# Side-chain changes in a minibinder against a tail assembly chaperone

The target is a tail assembly chaperone: MLVKINGKKLHLTTFEVETTVKNVRACLKAQKVFAKLSIAINKVKDDDDQSILDVLTAQENLLDEEEKFLKKILHLSDAQVDKIEDSAPEDVSEFVTDLIGKILQVDDSKSDND

The starting binder is: SREEKRRRLIAKAEELIEKVKEVEGMPEDEKEEYLEILYEIKERLEEGKILIHYESFLKVLAFVVEQNQ

Structure prediction before any mutation:
Amino acid sequence: MLVKINGKKLHLTTFEVETTVKNVRACLKAQKVFAKLSIAINKVKDDDDQSILDVLTAQENLLDEEEKFLKKILHLSDAQVDKIEDSAPEDVSEFVTDLIGKILQVDDSKSDND
Amino acid sequence: SREEKRRRLIAKAEELIEKVKEVEGMPEDEKEEYLEILYEIKERLEEGKILIHYESFLKVLAFVVEQNQ
């Protein structure tokens, strides 16, 4: 089964991605990193320097893992990776989240979290 | 409803905690990492927080655990 994702917002093309077990396992690795960031954010305290550092560490790791994920699953060239590196972090994360949602057939286009 | 979704996700996290403990072929350090994440997600959900990434993580982990049994 193939899913399509439009990469225009990151100045990329439209990709077709197979919903293989290999690609689902890649999605799990990415979702693990997202979950760890969400946990770190939910545990932050303004007077706890370590909790703030944990968020910063998780955010840096998220950016790195998002790039690796996209390069692997979309088979990106180095030039396409450069375009990701020039994009706003929020746009990259939104794109990754949308792609994972399509591969897993999960309707998570909205967030109800405060 | 949000409360119903939260309760379903808590129940799913509890189910996965037990399944991960018993999954074969997964290294023990990997099991421990997933269990830590699952307990944290459960605690956040019990505090009334529902995040998209929690639901997606639970669904993907469930799929992977099922494939390895």

All structures and binding effects described here are computational predictions, not experimental observations.

## E40→W, I50→Q and V64→L

The first mutant alters binder E40 in helix 2, I50 in the following loop and V64 in helix 3. Their contacts are unknown, since the starting design cannot be placed reliably on the target. Together the changes are predicted to be damaging. The mutant's placement is also uncertain, and no single change can be blamed.

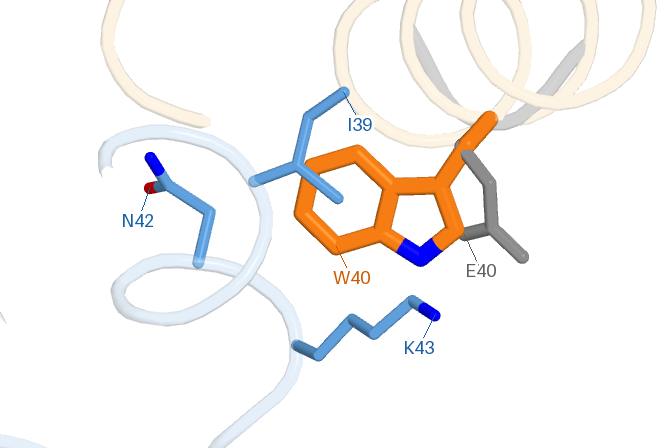
E40→W near target I39, N42 and K43, with the old binder overlaid on the new pose, the old side chain gray, the new one orange and target residues blue. These views use one predicted model apiece and draw its polar contacts as dashes; the text goes by what most predictions agree on, which may be fewer bonds.

## Y54→W

Binder Y54, in helix 3 and without known partners, receives a larger aromatic ring. The change is predicted to be tolerated, without benefit. No dependable pose emerges, and the starting sequence remains the working design.

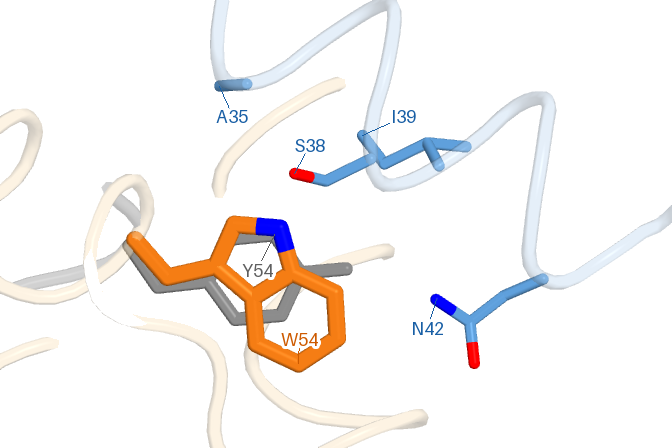
Y54→W beside target A35, S38, I39 and N42.

## K49→Q

Glutamine replaces the binder's loop residue K49, whose contacts are undefined. The predicted effect is neutral. The complex stays uncertain, suggesting that removing this positive charge achieves little by itself.

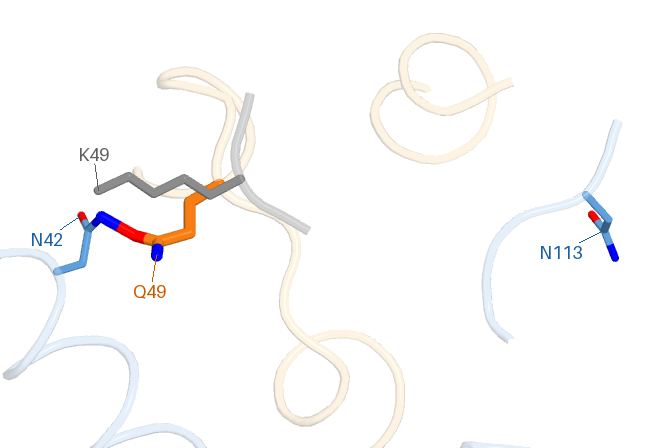
K49→Q with target N42 and N113.

## E33→Y

In helix 2, binder E33, also without assigned contacts, becomes an aromatic tyrosine. This mutant is expected to be a weaker binder. There is no trustworthy pose to explain why.

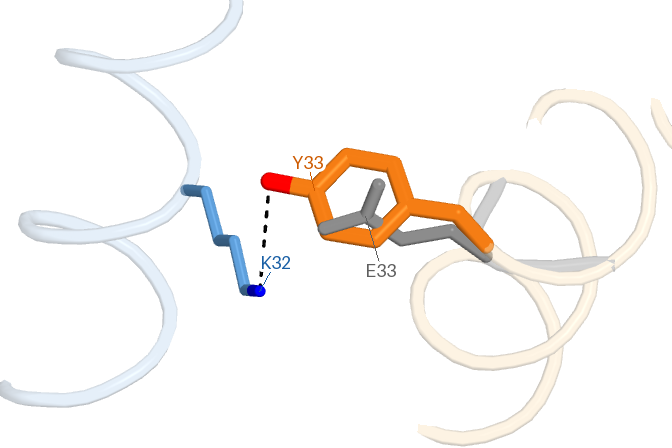
E33→Y near target K32, with the old binder overlaid on the new pose.

## E33→Q

The same glutamate becomes glutamine, similar in shape but uncharged. The predicted effect is negative. Contacts remain unresolved, but both replacements remove a negative charge, which may therefore be useful here.

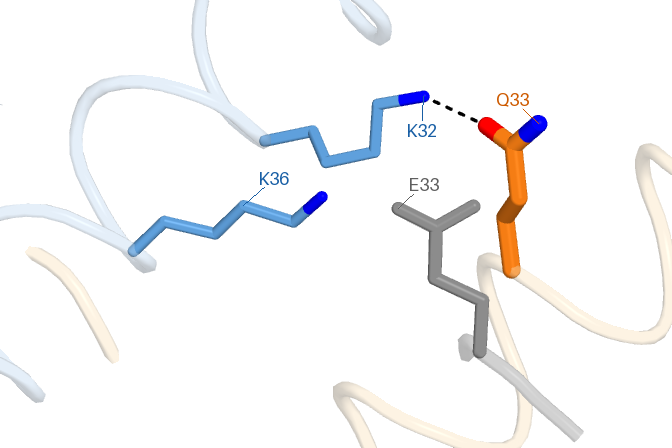
E33→Q with target K32 and K36.

## I37→N, Y54→Q and F63→W

Binder I37 in helix 2 and Y54 in helix 3 become polar amides, while F63, also in helix 3, grows larger. None has established contacts. The combination is predicted to diminish binding. Lost nonpolar surface may be responsible, but the pose is unreliable and the changes cannot be separated.

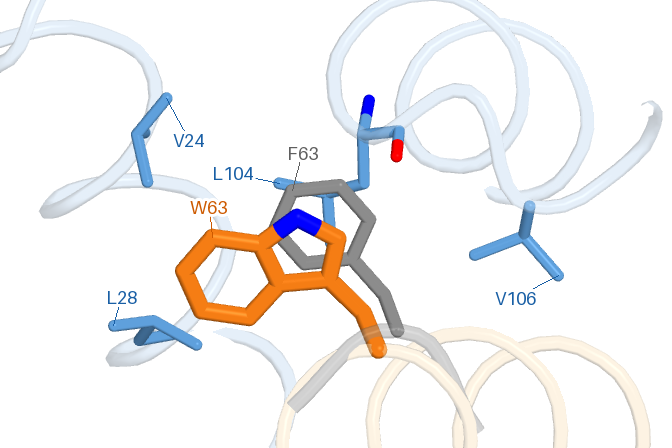
F63→W among target V24, L28, L104 and V106, with the old binder overlaid on the new pose.

## K49→F

The binder's loop lysine, still without a defined partner, becomes phenylalanine. This is predicted to boost binding greatly, and the mutant becomes the working design.

The binder now adopts a credible pose, with F49 resting against target N42. Since glutamine makes no difference here, the gain probably comes from adding a substantial nonpolar side chain more than from removing charge. Although asparagine is polar, its flat amide and methylene group offer a surface for packing.

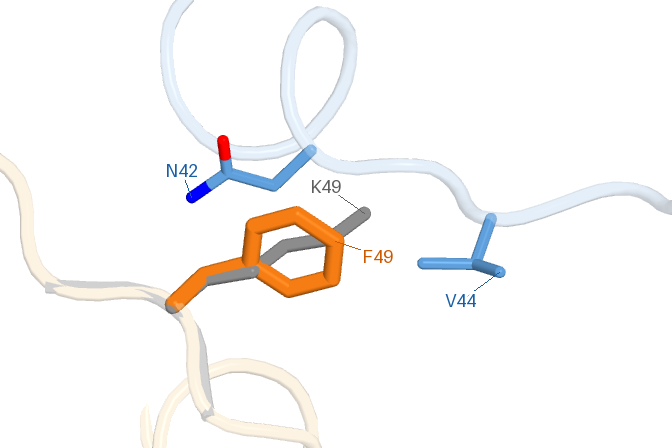
K49→F near target N42 and V44, with the old binder overlaid on the new pose.

## I52→V

Binder I52, in helix 3, lies against target E94 and T97. Shortening it to valine is predicted to be tolerated, and the working design stays as it is. V52 touches target S93 and T97, binder H53 gains contact with target T97, and binder Y54 stops packing against target N42. These small exchanges apparently balance.

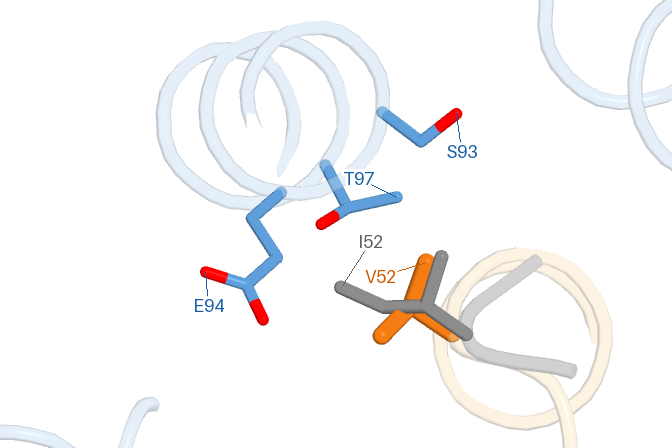
I52→V beside target S93, E94 and T97.

## R44→A, Y54→L and S56→A

In helix 2, binder R44 hydrogen-bonds to the backbone of target I39 and leans on N42 and K43. In helix 3, binder Y54 covers target S38, I39 and N42, hydrogen-bonding to N42 and the S38 backbone. Binder S56 hydrogen-bonds to target Q31 and touches T97. Replacing all three has a roughly neutral predicted effect, and the changes are not kept.

A44 has no lasting contact, L54 meets target A35 and I39, and A56 only grazes target Q31 and T97. Binder I41 loses target I39, while the backbone of binder H53 gains a hydrogen bond to target Q31. The lost hydrogen bonds may contribute little net stability, since water competes for them, or the new contacts may compensate.

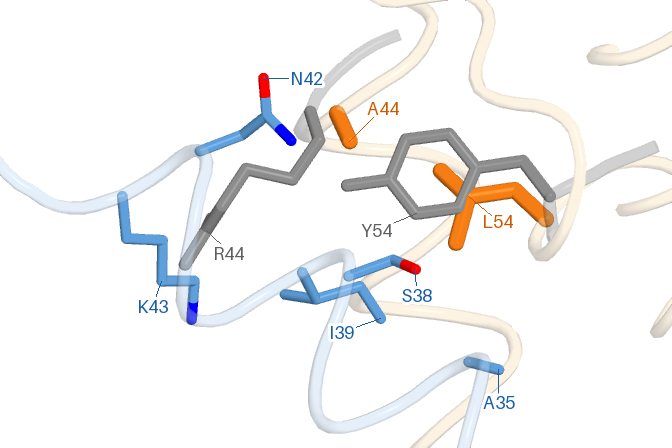
Y54→L and R44→A with target A35, S38, I39, N42 and K43.

## F49→D

Aspartate replaces binder F49, the ring lying on target N42. The mutant is expected to be a far weaker binder.

D49 scarcely reaches that asparagine. Binder I41 loses target I39, and binder I52 loses target E94 and T97. New contacts from binder Y34 and V60 to target L28, and a salt bridge from binder E40 to target K43, do not make up the difference. A short, charged side chain probably cannot keep the loop seated.

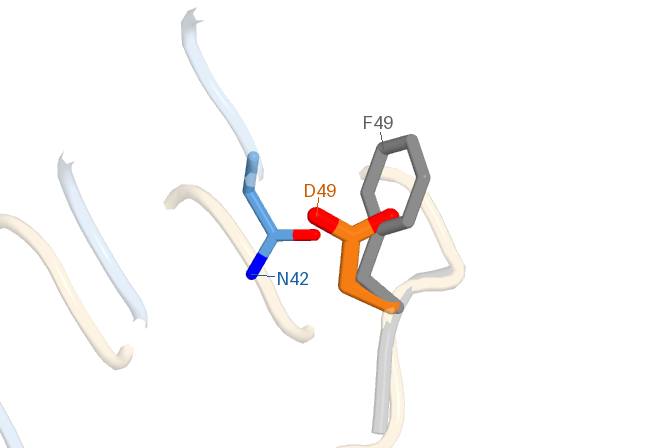
F49→D at target N42, with the old binder overlaid on the new pose.

## K59→W

Binder K59, which touches target V106 from helix 3, becomes tryptophan. The change is predicted to be damaging. W59 contacts target V106 and D108, while binder E40 and H53 gain polar links to target K43 and Q31, respectively. These additions do not explain the loss, although a positive charge may better suit the acidic target D108.

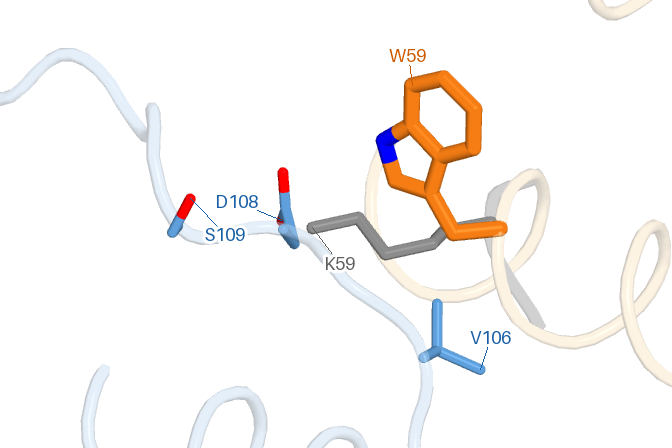
K59→W near target V106, D108 and S109.

## L51→S

The binder's loop residue L51, which sits against target S38 and N42, becomes serine. This is predicted to be highly advantageous and joins F49 in the working design.

S51 hydrogen-bonds to target S38, and binder E40 forms a salt bridge with target K43, although binder Y54 no longer packs against target N42. A small hydroxyl-bearing residue probably matches this polar spot better than a bulky leucine.

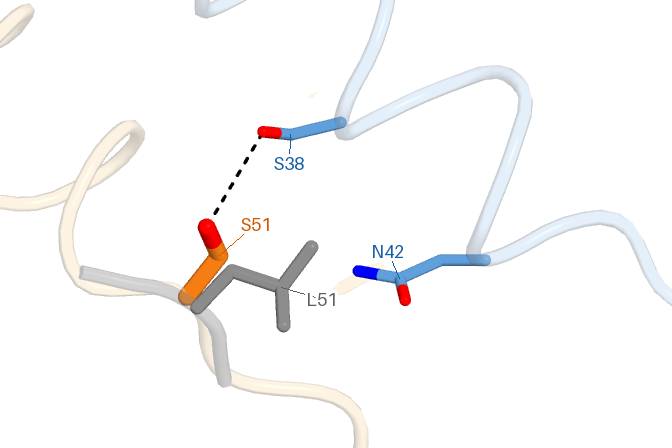
L51→S beside target S38 and N42.

## R44→M, L61→A and F63→Y

Binder R44 now contacts target N42 and K43 and hydrogen-bonds to the N42 backbone. In helix 3, binder L61 has no persistent target partner, and F63 touches target V106. The predicted effect of the three changes is positive, and all are carried forward.

M44 lies along target I39, N42 and K43, Y63 reaches target V24, L28, L104 and V106, and A61 still lacks a partner. Binder E47 gains a salt bridge to target K45, and binder H53 and S56 add contacts with target Q31, while binder V60 loses target L104. Broader hydrophobic coverage is a plausible cause, but the credit belongs to the set.

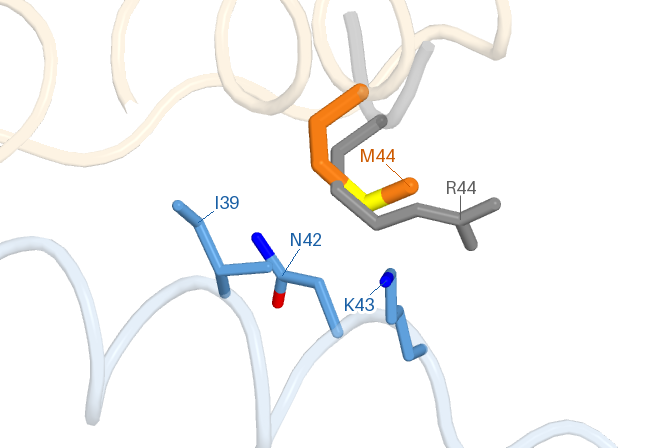
R44→M with target I39, N42 and K43.

## F49→L

Leucine replaces binder F49 against target N42. Predicted binding is essentially unchanged, so phenylalanine stays. L49 preserves the contact, although binder R8 loses its salt bridge to target D112. The position seems to need nonpolar bulk, not necessarily a ring.

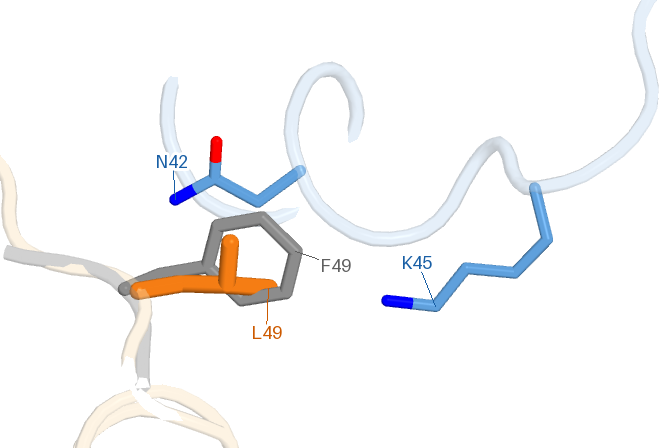
F49→L near target N42 and K45.

## S1→K, Y54→L and F57→S

The binder's N-terminal S1 only brushes target D114. In helix 3, binder Y54 engages target S38, I39 and N42, and binder F57 rests on target Q31, K32 and A35. Changing all three is predicted to diminish binding sharply.

K1 has no stable contact, L54 retains only target I39, and S57 hardly reaches target Q31 and A35. Binder R8 and E47 lose their salt bridges and binder I41 loses target I39, while binder H53 gains target T97. Because Y54→L is tolerated in an earlier combination, removal of the F57 ring is the likeliest cause, though no mutant isolates it.

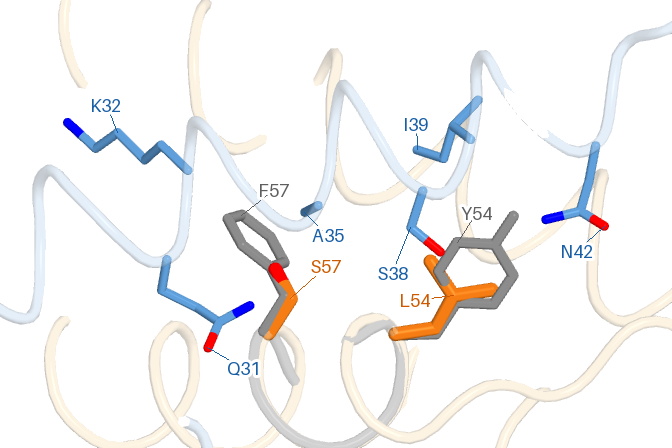
Y54→L and F57→S with target Q31, K32, A35, S38, I39 and N42.

## K5→N

In helix 1, binder K5 makes glancing contact with target D112 and D114. Asparagine here is predicted to be tolerated, but is not adopted. N5 has no lasting partner, and the bridge from binder R8 to target D112 disappears, suggesting that the target's acidic tail contributes little.

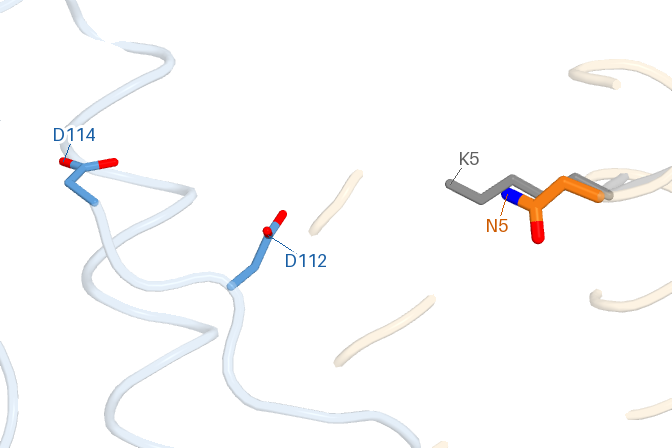
K5→N near target D112 and D114.

## F49→Y

Binder F49, on target N42, acquires a hydroxyl group. The mutant is expected to bind about as well as the working design, which is retained. Y49 keeps the packing and adds a hydrogen bond to target K45, while binder R8 loses its bridge to target D112. The shared ring probably matters more than the extra bond.

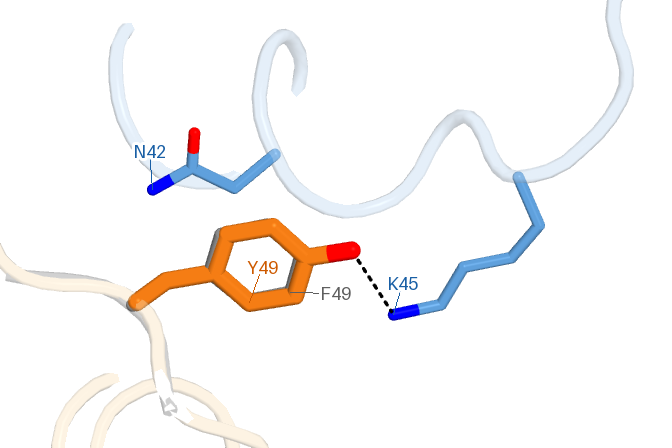
F49→Y beside target N42 and K45.

## The resulting design and the target's preferences

The best design carries R44→M, K49→F, L51→S, L61→A and F63→Y, and is expected to be a far stronger binder than the start. Its sequence is: SREEKRRRLIAKAEELIEKVKEVEGMPEDEKEEYLEILYEIKEMLEEGFISIHYESFLKVAAYVVEQNQ

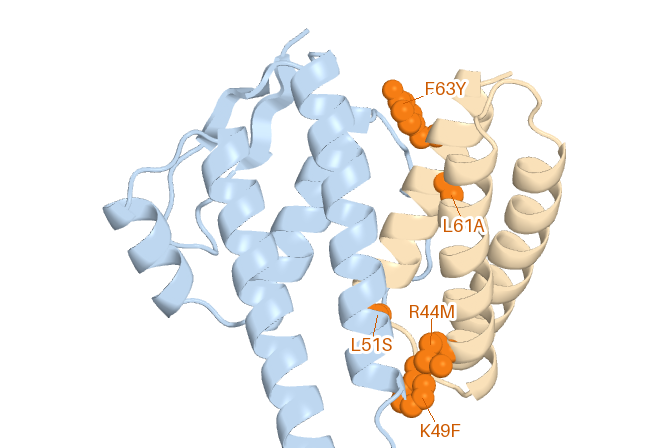
The final complex, with the target pale blue, the binder pale orange and side chains that differ from the start as orange spheres.

The predictions most clearly favor a binder loop with a sizeable hydrophobic residue at position 49 (phenylalanine, leucine or tyrosine) against target N42, and a small hydrogen-bonding serine at 51 facing target S38. With less certainty, since the evidence comes from combined changes, they favor methionine at 44 over target I39, phenylalanine at 57 against target Q31, K32 and A35, and tyrosine at 63 on the target's hydrophobic patch of V24, L28, L104 and V106. They also favor keeping binder E33 and K59, which form salt bridges with target K32 and D108 in the final model.

The predictions disfavor lysine, glutamine or aspartate at binder position 49, loss of the charge at 33, tryptophan at 59 and probably a small polar residue at 57. Contacts with the target's tail at D112 and D114 appear dispensable.